User: The target is a rhodanese-related sulfurtransferase from [Clostridium] aminophilum, possibly just one domain of it, and the binder is a nanobody.

Target: MNKEIFDQYLKLIKSGNPALLLDVRSSEEYGEYHLNGSVNIPLNQLKMKMPRDYPDMRLPIFVYCQSGYRAKEGAAILKEQGYWNVNSLGGLA

Starting nanobody: QVQLVESGGGLVQVGGSLRLSCVVSGSVSDILEMGWYRQAPGKRREMVADIYFNDTTYYAGSVKGRFTISRDNAKKTSYLQMNNVKPEDTGVYYCRLIGGGRYWGQGTQVTVSS

In silico complex, binder last:
């Protein structure tokens, strides 16, 4: 987990600013445990759900997964979709 | 090997206070989050409180305003201050750590009596 980037997320929330902590793992993985405050949208659902649920492309997004690989893929997908403040956090492991 | 050791559990009267401690022993890189969970007999383990490395906290609605989580980085310790305890606070309290993995303590019993 990149703590410097994650600290940016936590500071935004602490100051009352909008930000999204995005868990791109499977729903089963999320259900076993996850970071508090996170929203689960599995990697294969990002293209469909993100524009509908989070239409503001300025929203800072912080993406994590288990090992970091899916978070990098998810961040690339979101940047391609027009989200311009997307940050890959790496993994929980 | 990483171990989490809870202490401070015991018997407490309704309306009383108790302080739980969780000490991390062993080599853990990059502690991200420490938390407290509890489990009453016949119920699921539930989140009570969490604290991140920058002191951002989360609380279950049932304990908000009564319990306070804190940490001491130098001692690798988290604390749960339990005030104004109620019978429904009875259960086994587990420390959890996220940092290069997920770790659980063995639990400490808290029993609230009238």
């Amino acid at each position: 987990m990149n703590k410097e980037i994650f600290d940016q997320y936590l500071k935004l929330i602490k100051s009352g600013n909008p930000a999204l902590l995005l868990d791109v793992r499977s729903s089963e993985e999320y259900g076993e445990y996850h970071l508090n405050g996170s929203v689960n949208i599995p990697l294969n659902q990002l293209k469909m759900k993100m524009p509908r649920d989070y239409p503001d492309m300025r929203l800072p997004i912080f993406v994590y997964c288990q090992s970091g690989y899916r978070a990098k893929e998810g961040a690339a997908i979101l940047k391609e979709q027009g989200y311009w403040n997307v940050n890959s956090l790496g993994g929980l492991a | 090997q990483v171990q989490l050791v809870e202490s401070g559990g015991g018997l407490v009267q309704v309306g009383g206070s108790l302080r739980l401690s969780c000490v991390v022993s062993g080599s853990v890189s990059d502690i991200l989050e420490m938390g407290w969970y509890r489990q009453a007999p016949g119920k699921r383990r539930e989140m009570v409180a969490d604290i991140y490395f920058n002191d951002t906290t989360y609380y279950a609605g049932s304990v908000k305003g009564r319990f306070t989580i804190s940490r001491d980085n130098a001692k690798k310790t988290s604390y749960l201050q339990m005030n104004n305890v109620k019978p429904e606070d009875t259960g086994v309290y587990y420390c959890r750590l996220i940092g290069g993995g997920r770790y659980w303590g063995q639990g400490t019993q808290v029993t609230v009596s009238s």

Where is the site?

Model: It spans the target's helical residues from Lys3 to Lys14, along with Met1, Glu32 to Asn36 and Leu92. Numbering is sequential along each chain, without an antibody scheme, and all mutations are in the nanobody. The structures and binding effects, however plausible, are computed rather than measured.

User: What do Asp30 to Val and Arg102 to Gln do?

Model: Predicted binding is greatly reduced. Originally, Asp30 in CDR1 rests against target Lys3, and Arg102 in CDR3 against target Tyr33. The variant has no reliable placement, perhaps because it loses a negative charge near that lysine.

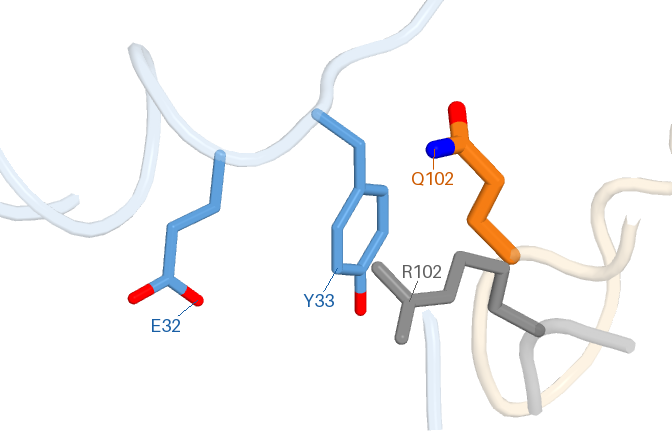
Arg102 to Gln beside target Glu32 and Tyr33, with the old side chain gray, the new one orange and target residues blue. Dashes in these pictures mark polar contacts in a single prediction; the description keeps to bonds found in a majority of the models.

User: And Asp30 to Ile with Leu32 to Glu?

Model: This is expected to be a much weaker binder, with an uncertain position. Leu32 in CDR1 normally nestles among target Met1, Phe6 and Leu35. A charge probably suits that oily patch poorly, though Asp30 is lost too.

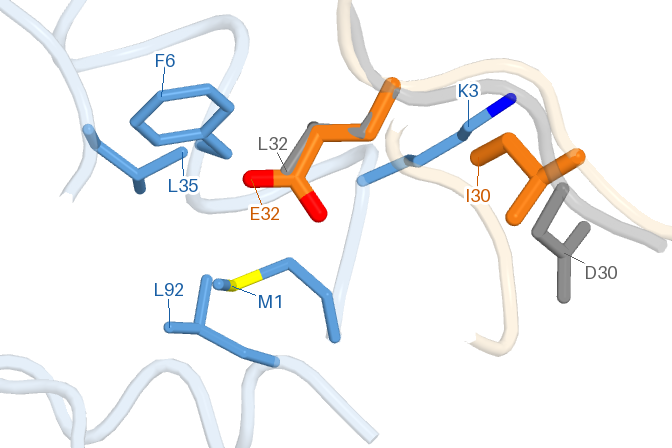
Leu32 to Glu and Asp30 to Ile, overlaid on the earlier pose near target Met1, Lys3, Phe6 and Leu35.

User: How about Asp50 to Ser with Arg96 to Ala?

Model: Predicted binding is essentially unchanged. Ser50 in CDR2 keeps the aspartate's hydrogen bond to target Asn36, and Arg96 in CDR3 has only glancing contacts to lose. The nanobody's Glu33 and Met47 now reach that asparagine, while its Asn54 loses a bond to target Asp7. The baseline, meaning the best design so far, remains the start.

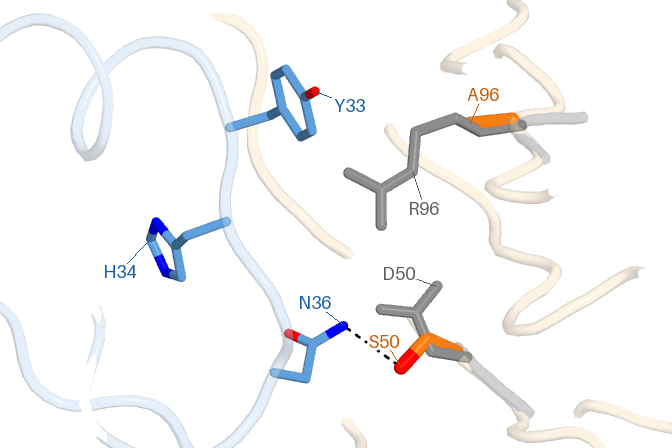
Asp50 to Ser and Arg96 to Ala near target Tyr33, His34 and Asn36.

User: What about Thr56 to Ile and Tyr58 to Ile?

Model: Predicted binding is improved, and both CDR2 mutations enter the baseline. Where Thr56 touches target Leu10, Ile56 also reaches Lys11 and Lys14, whose long carbon stems may suit a greasier neighbor. Position 58 lets go of target Asn36. Elsewhere, nanobody Tyr37 gains a hydrogen bond to that asparagine, and Thr57's backbone one to target Lys14. Asp30's packing and a hydrogen bond from Tyr52 drop away.

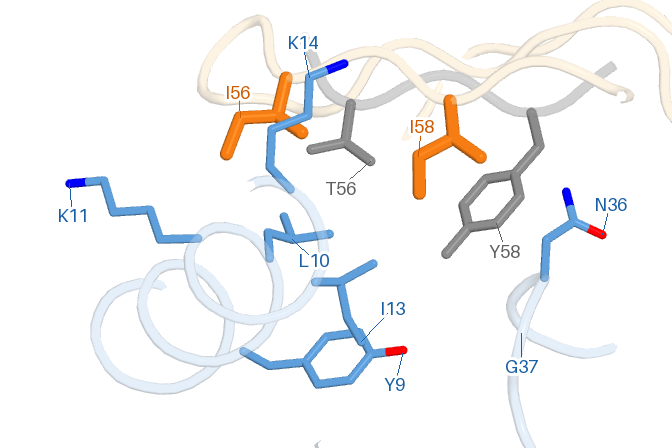
Thr56 to Ile and Tyr58 to Ile near target Leu10, Lys11, Lys14 and Asn36.

User: And Phe53 to Trp with Ile56 to Gln?

Model: Predicted binding falls sharply, and no dependable pose emerges. In the baseline, CDR2's Phe53 lies against target Lys3, Phe6 and Asp7. Polar glutamine may be a poor substitute for Ile56 against target Leu10, but this pair cannot settle the cause.

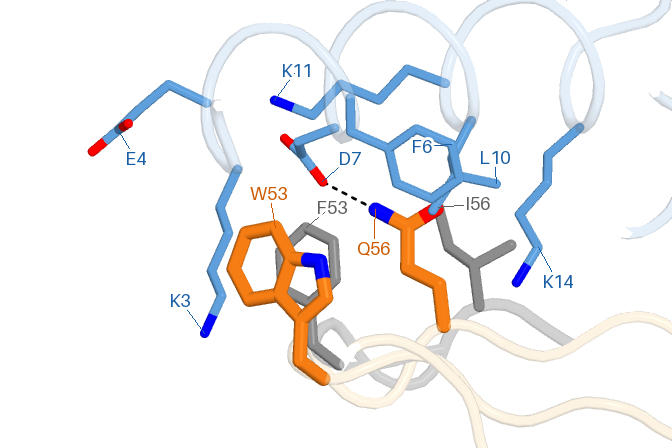
Phe53 to Trp and Ile56 to Gln along the target helix from Lys3 to Lys14.

User: What of Glu33 to Tyr with Arg102 to Gln?

Model: This design is expected to be a stronger binder and becomes the baseline. In CDR1, Glu33 only grazes target Asn36, whereas the tyrosine bonds to its backbone and leans on target Leu35. A ring with a hydroxyl plausibly suits this mixed surface. Gln102 stays against target Tyr33 but loses arginine's bond to the target's Glu32 backbone, and nanobody Arg96 gains one to target Asn36. Gln102's presence here points to Val30 as the first design's likely problem.

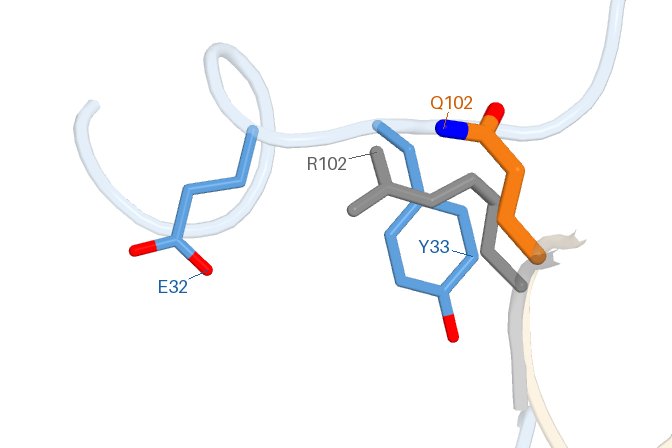
Arg102 to Gln beside target Glu32 and Tyr33.

User: How do Tyr33 to Arg and Tyr52 to Lys fare?

Model: Predicted binding is far lower, with no trustworthy pose. Tyr52 in CDR2 ordinarily covers target Phe6 and Leu10. Both it and the nanobody's Tyr33 trade rings for positive charges, which probably fit poorly against nonpolar surfaces.

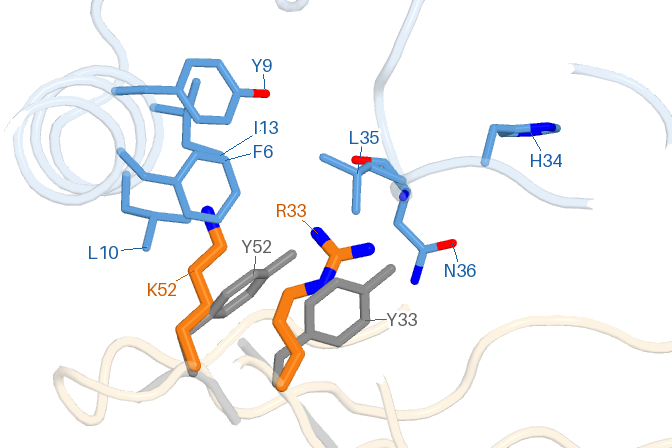
Tyr33 to Arg and Tyr52 to Lys, overlaid on the earlier pose near target Phe6, Leu10, Leu35 and Asn36.

User: And Tyr33 to His with Thr57 to Trp?

Model: A much weaker binder is expected, and its placement is unresolved. Histidine may be too short to reach target Asn36 as tyrosine does, or bulky tryptophan may disturb position 57's backbone bond to target Lys14.

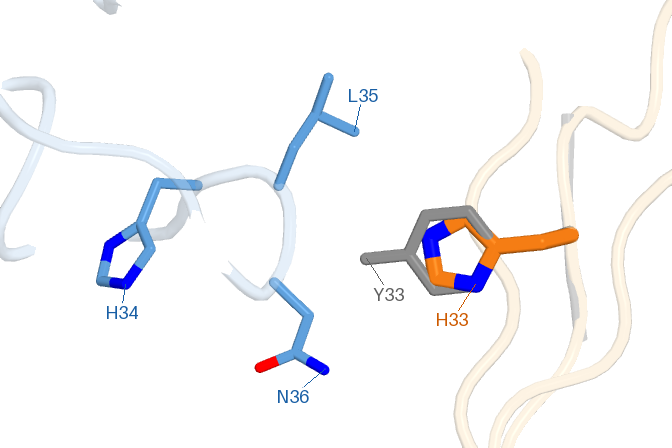
Tyr33 to His near target His34, Leu35 and Asn36.

User: What about Leu32 to Tyr and Phe53 to Ser?

Model: Predicted binding is heavily reduced, leaving no convincing complex. Both original residues touch target Phe6. Tyrosine might crowd that spot, while serine offers little of phenylalanine's broad nonpolar surface.

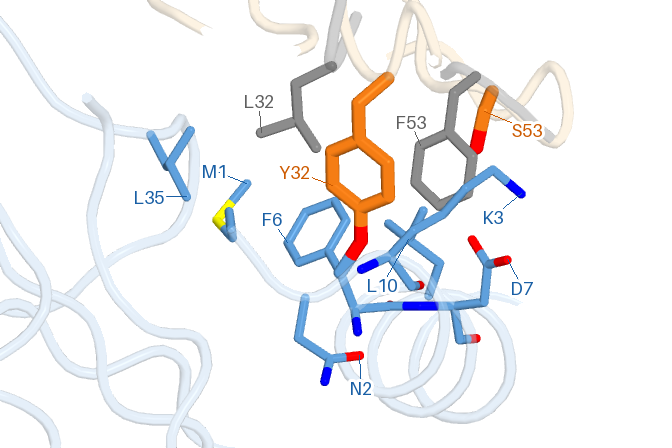
Leu32 to Tyr and Phe53 to Ser around target Met1, Lys3, Phe6, Asp7 and Leu35.

User: And Phe53 to Glu with Ile58 to Leu?

Model: The design is expected to bind far more weakly and finds no clear pose. Ile58 merely brushes target Leu10 and Ile13, so suspicion falls on Glu53, which replaces a ring with an acid near the target's acidic Asp7.

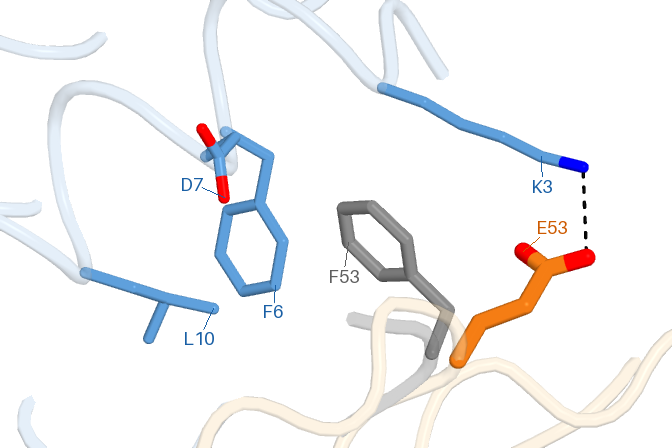
Phe53 to Glu beside target Lys3, Phe6, Asp7 and Leu10.

User: What happens with Tyr52 to Pro and Gly100 to Val?

Model: Predicted binding drops steeply, and the orientation is uncertain. Proline removes the ring covering target Phe6 and Leu10 and could distort CDR2. Gly100 in CDR3 hardly meets target Leu92, though its flexibility may matter.

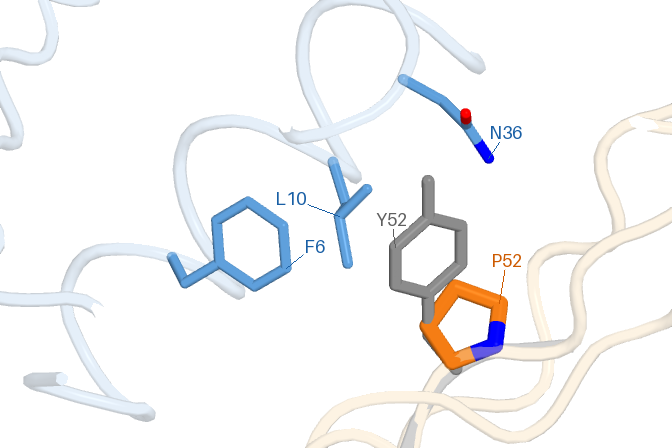
Tyr52 to Pro near target Phe6, Leu10 and Asn36.

User: And Leu32 to Phe with Asp50 to Asn?

Model: This should be a much weaker binder, predicted without a settled pose. Phenylalanine may be too bulky among target Met1, Phe6 and Leu35. Asparagine could also alter the bond to target Asn36, although the earlier Ser50 design suggests a charge is not essential there.

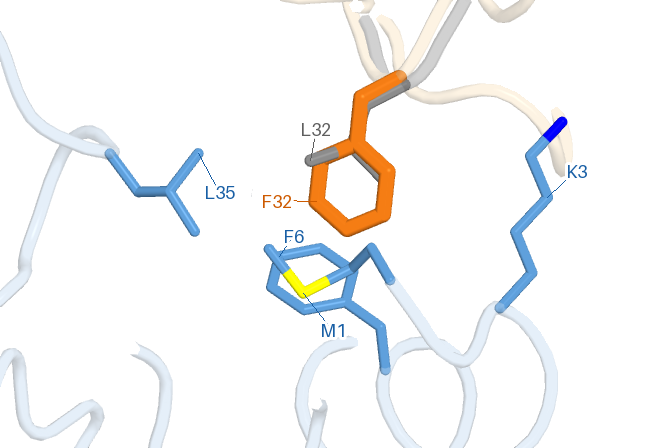
Leu32 to Phe among target Met1, Lys3, Phe6 and Leu35.

User: How about Ile31 to Met and Gly100 to Phe?

Model: Predicted binding is greatly reduced. Met31 in CDR1 keeps the backbone bond to target Lys3, and Phe100 reaches target Ala93. Nanobody Ile56 gains contact with target Lys14, while Arg96 loses its bond to target Asn36. These shifts do not readily explain so large a drop.

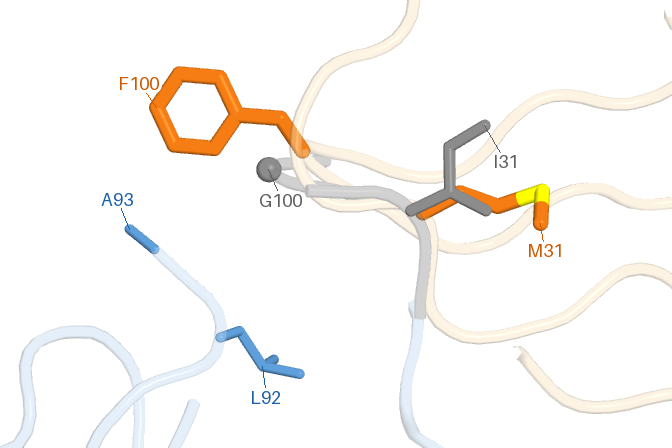
Ile31 to Met and Gly100 to Phe, shown with target Leu92 and Ala93.

User: And Asp30 to Arg with Ile98 to Val?

Model: Expect a far weaker binder, with no credible placement. In this baseline Asp30 forms a salt bridge with target Lys3, which arginine would probably repel. Valine also shortens the CDR3 side chain resting on target Tyr33.

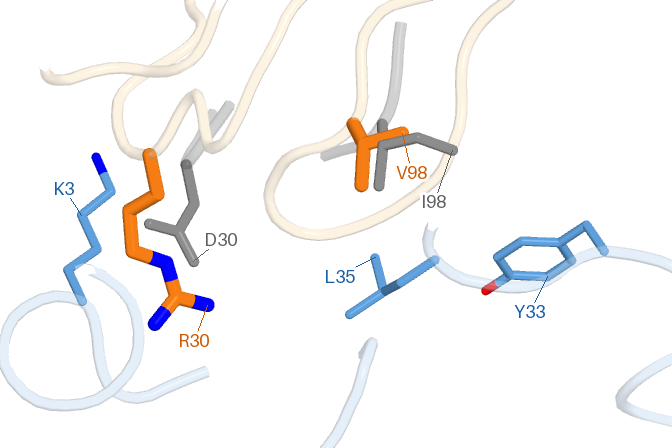
Ile98 to Val and Asp30 to Arg near target Lys3, Tyr33 and Leu35.

User: What about Phe53 to Trp with Gly101 to Met?

Model: Predicted binding is about the same, so the baseline stands. Trp53 keeps phenylalanine's contacts and adds target Leu10, Met101 in CDR3 only skims target Tyr33, and nanobody Thr57 gains a bond to target Lys14. Tryptophan seems tolerated, making Gln56 the likelier cause of the earlier Trp53 design's loss.

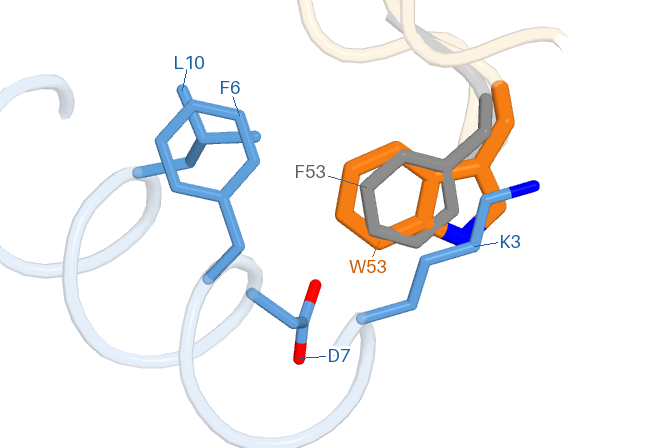
Phe53 to Trp against target Lys3, Phe6, Asp7 and Leu10.

User: And Thr57 to Asp with Ile58 to Phe?

Model: Predicted binding is greatly improved, giving a new baseline. Asp57 keeps the backbone bond to target Lys14 and adds a salt bridge, while Phe58 turns a faint touch into packing against target Ile13 and Lys14. The pair may engage both the lysine's charged tip and its nonpolar stem, though neither mutation is isolated. Nanobody Tyr33 gains a bond to target Asn36, and Ile56 leans on target Lys14. Meanwhile, nanobody Leu32 and Tyr33 leave target Leu35, and Ile31 loses its backbone bond.

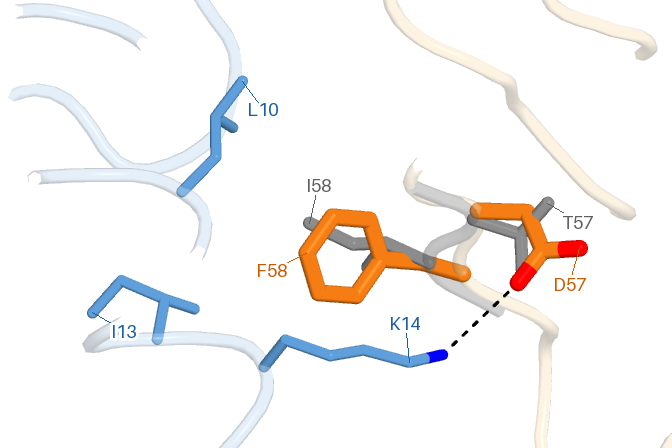
Ile58 to Phe and Thr57 to Asp beside target Leu10, Ile13 and Lys14.

User: Which design is best overall?

Model: That one, carrying Glu33 to Tyr, Thr56 to Ile, Thr57 to Asp, Tyr58 to Phe and Arg102 to Gln. It has a confidently modelled interface and is expected to be a much stronger binder than the start.

Final nanobody: QVQLVESGGGLVQVGGSLRLSCVVSGSVSDILYMGWYRQAPGKRREMVADIYFNDIDFYAGSVKGRFTISRDNAKKTSYLQMNNVKPEDTGVYYCRLIGGGQYWGQGTQVTVSS

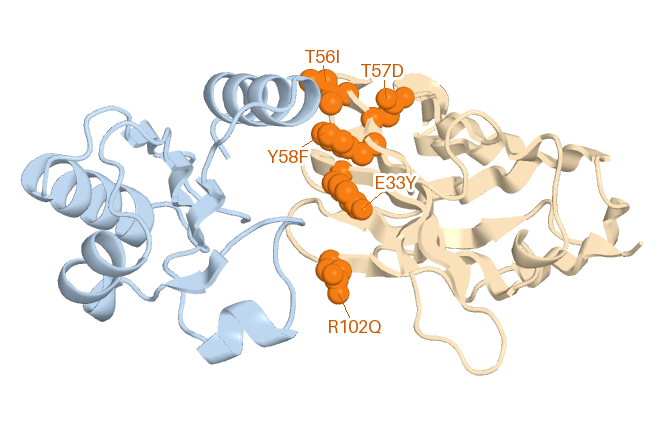
The final complex, with the target pale blue, the binder pale orange and side chains that differ from the start as orange spheres.

User: What does this target want from a binder?

Model: The predictions favor nonpolar cover along the helix, with an acid at either end. Nanobody Leu32, aromatic rings at 52 and 53, Ile56 and Phe58 cover target Met1, Phe6, Leu10 and Ile13, while Asp30 and Asp57 pair with target Lys3 and Lys14. Target Asn36 takes hydrogen bonds from nanobody Tyr33, Tyr37, Asp50 and Arg96, and Ile98 and Gln102 rest on target Leu35 and Tyr33 respectively.

Because the mutations come in pairs, the cautions are inferences. The predictions argue against losing the acid at nanobody position 30, putting charge or rings at 32, replacing the tyrosines at 33 and 52, placing small or acidic residues at 53, making 56 polar, or enlarging Gly100.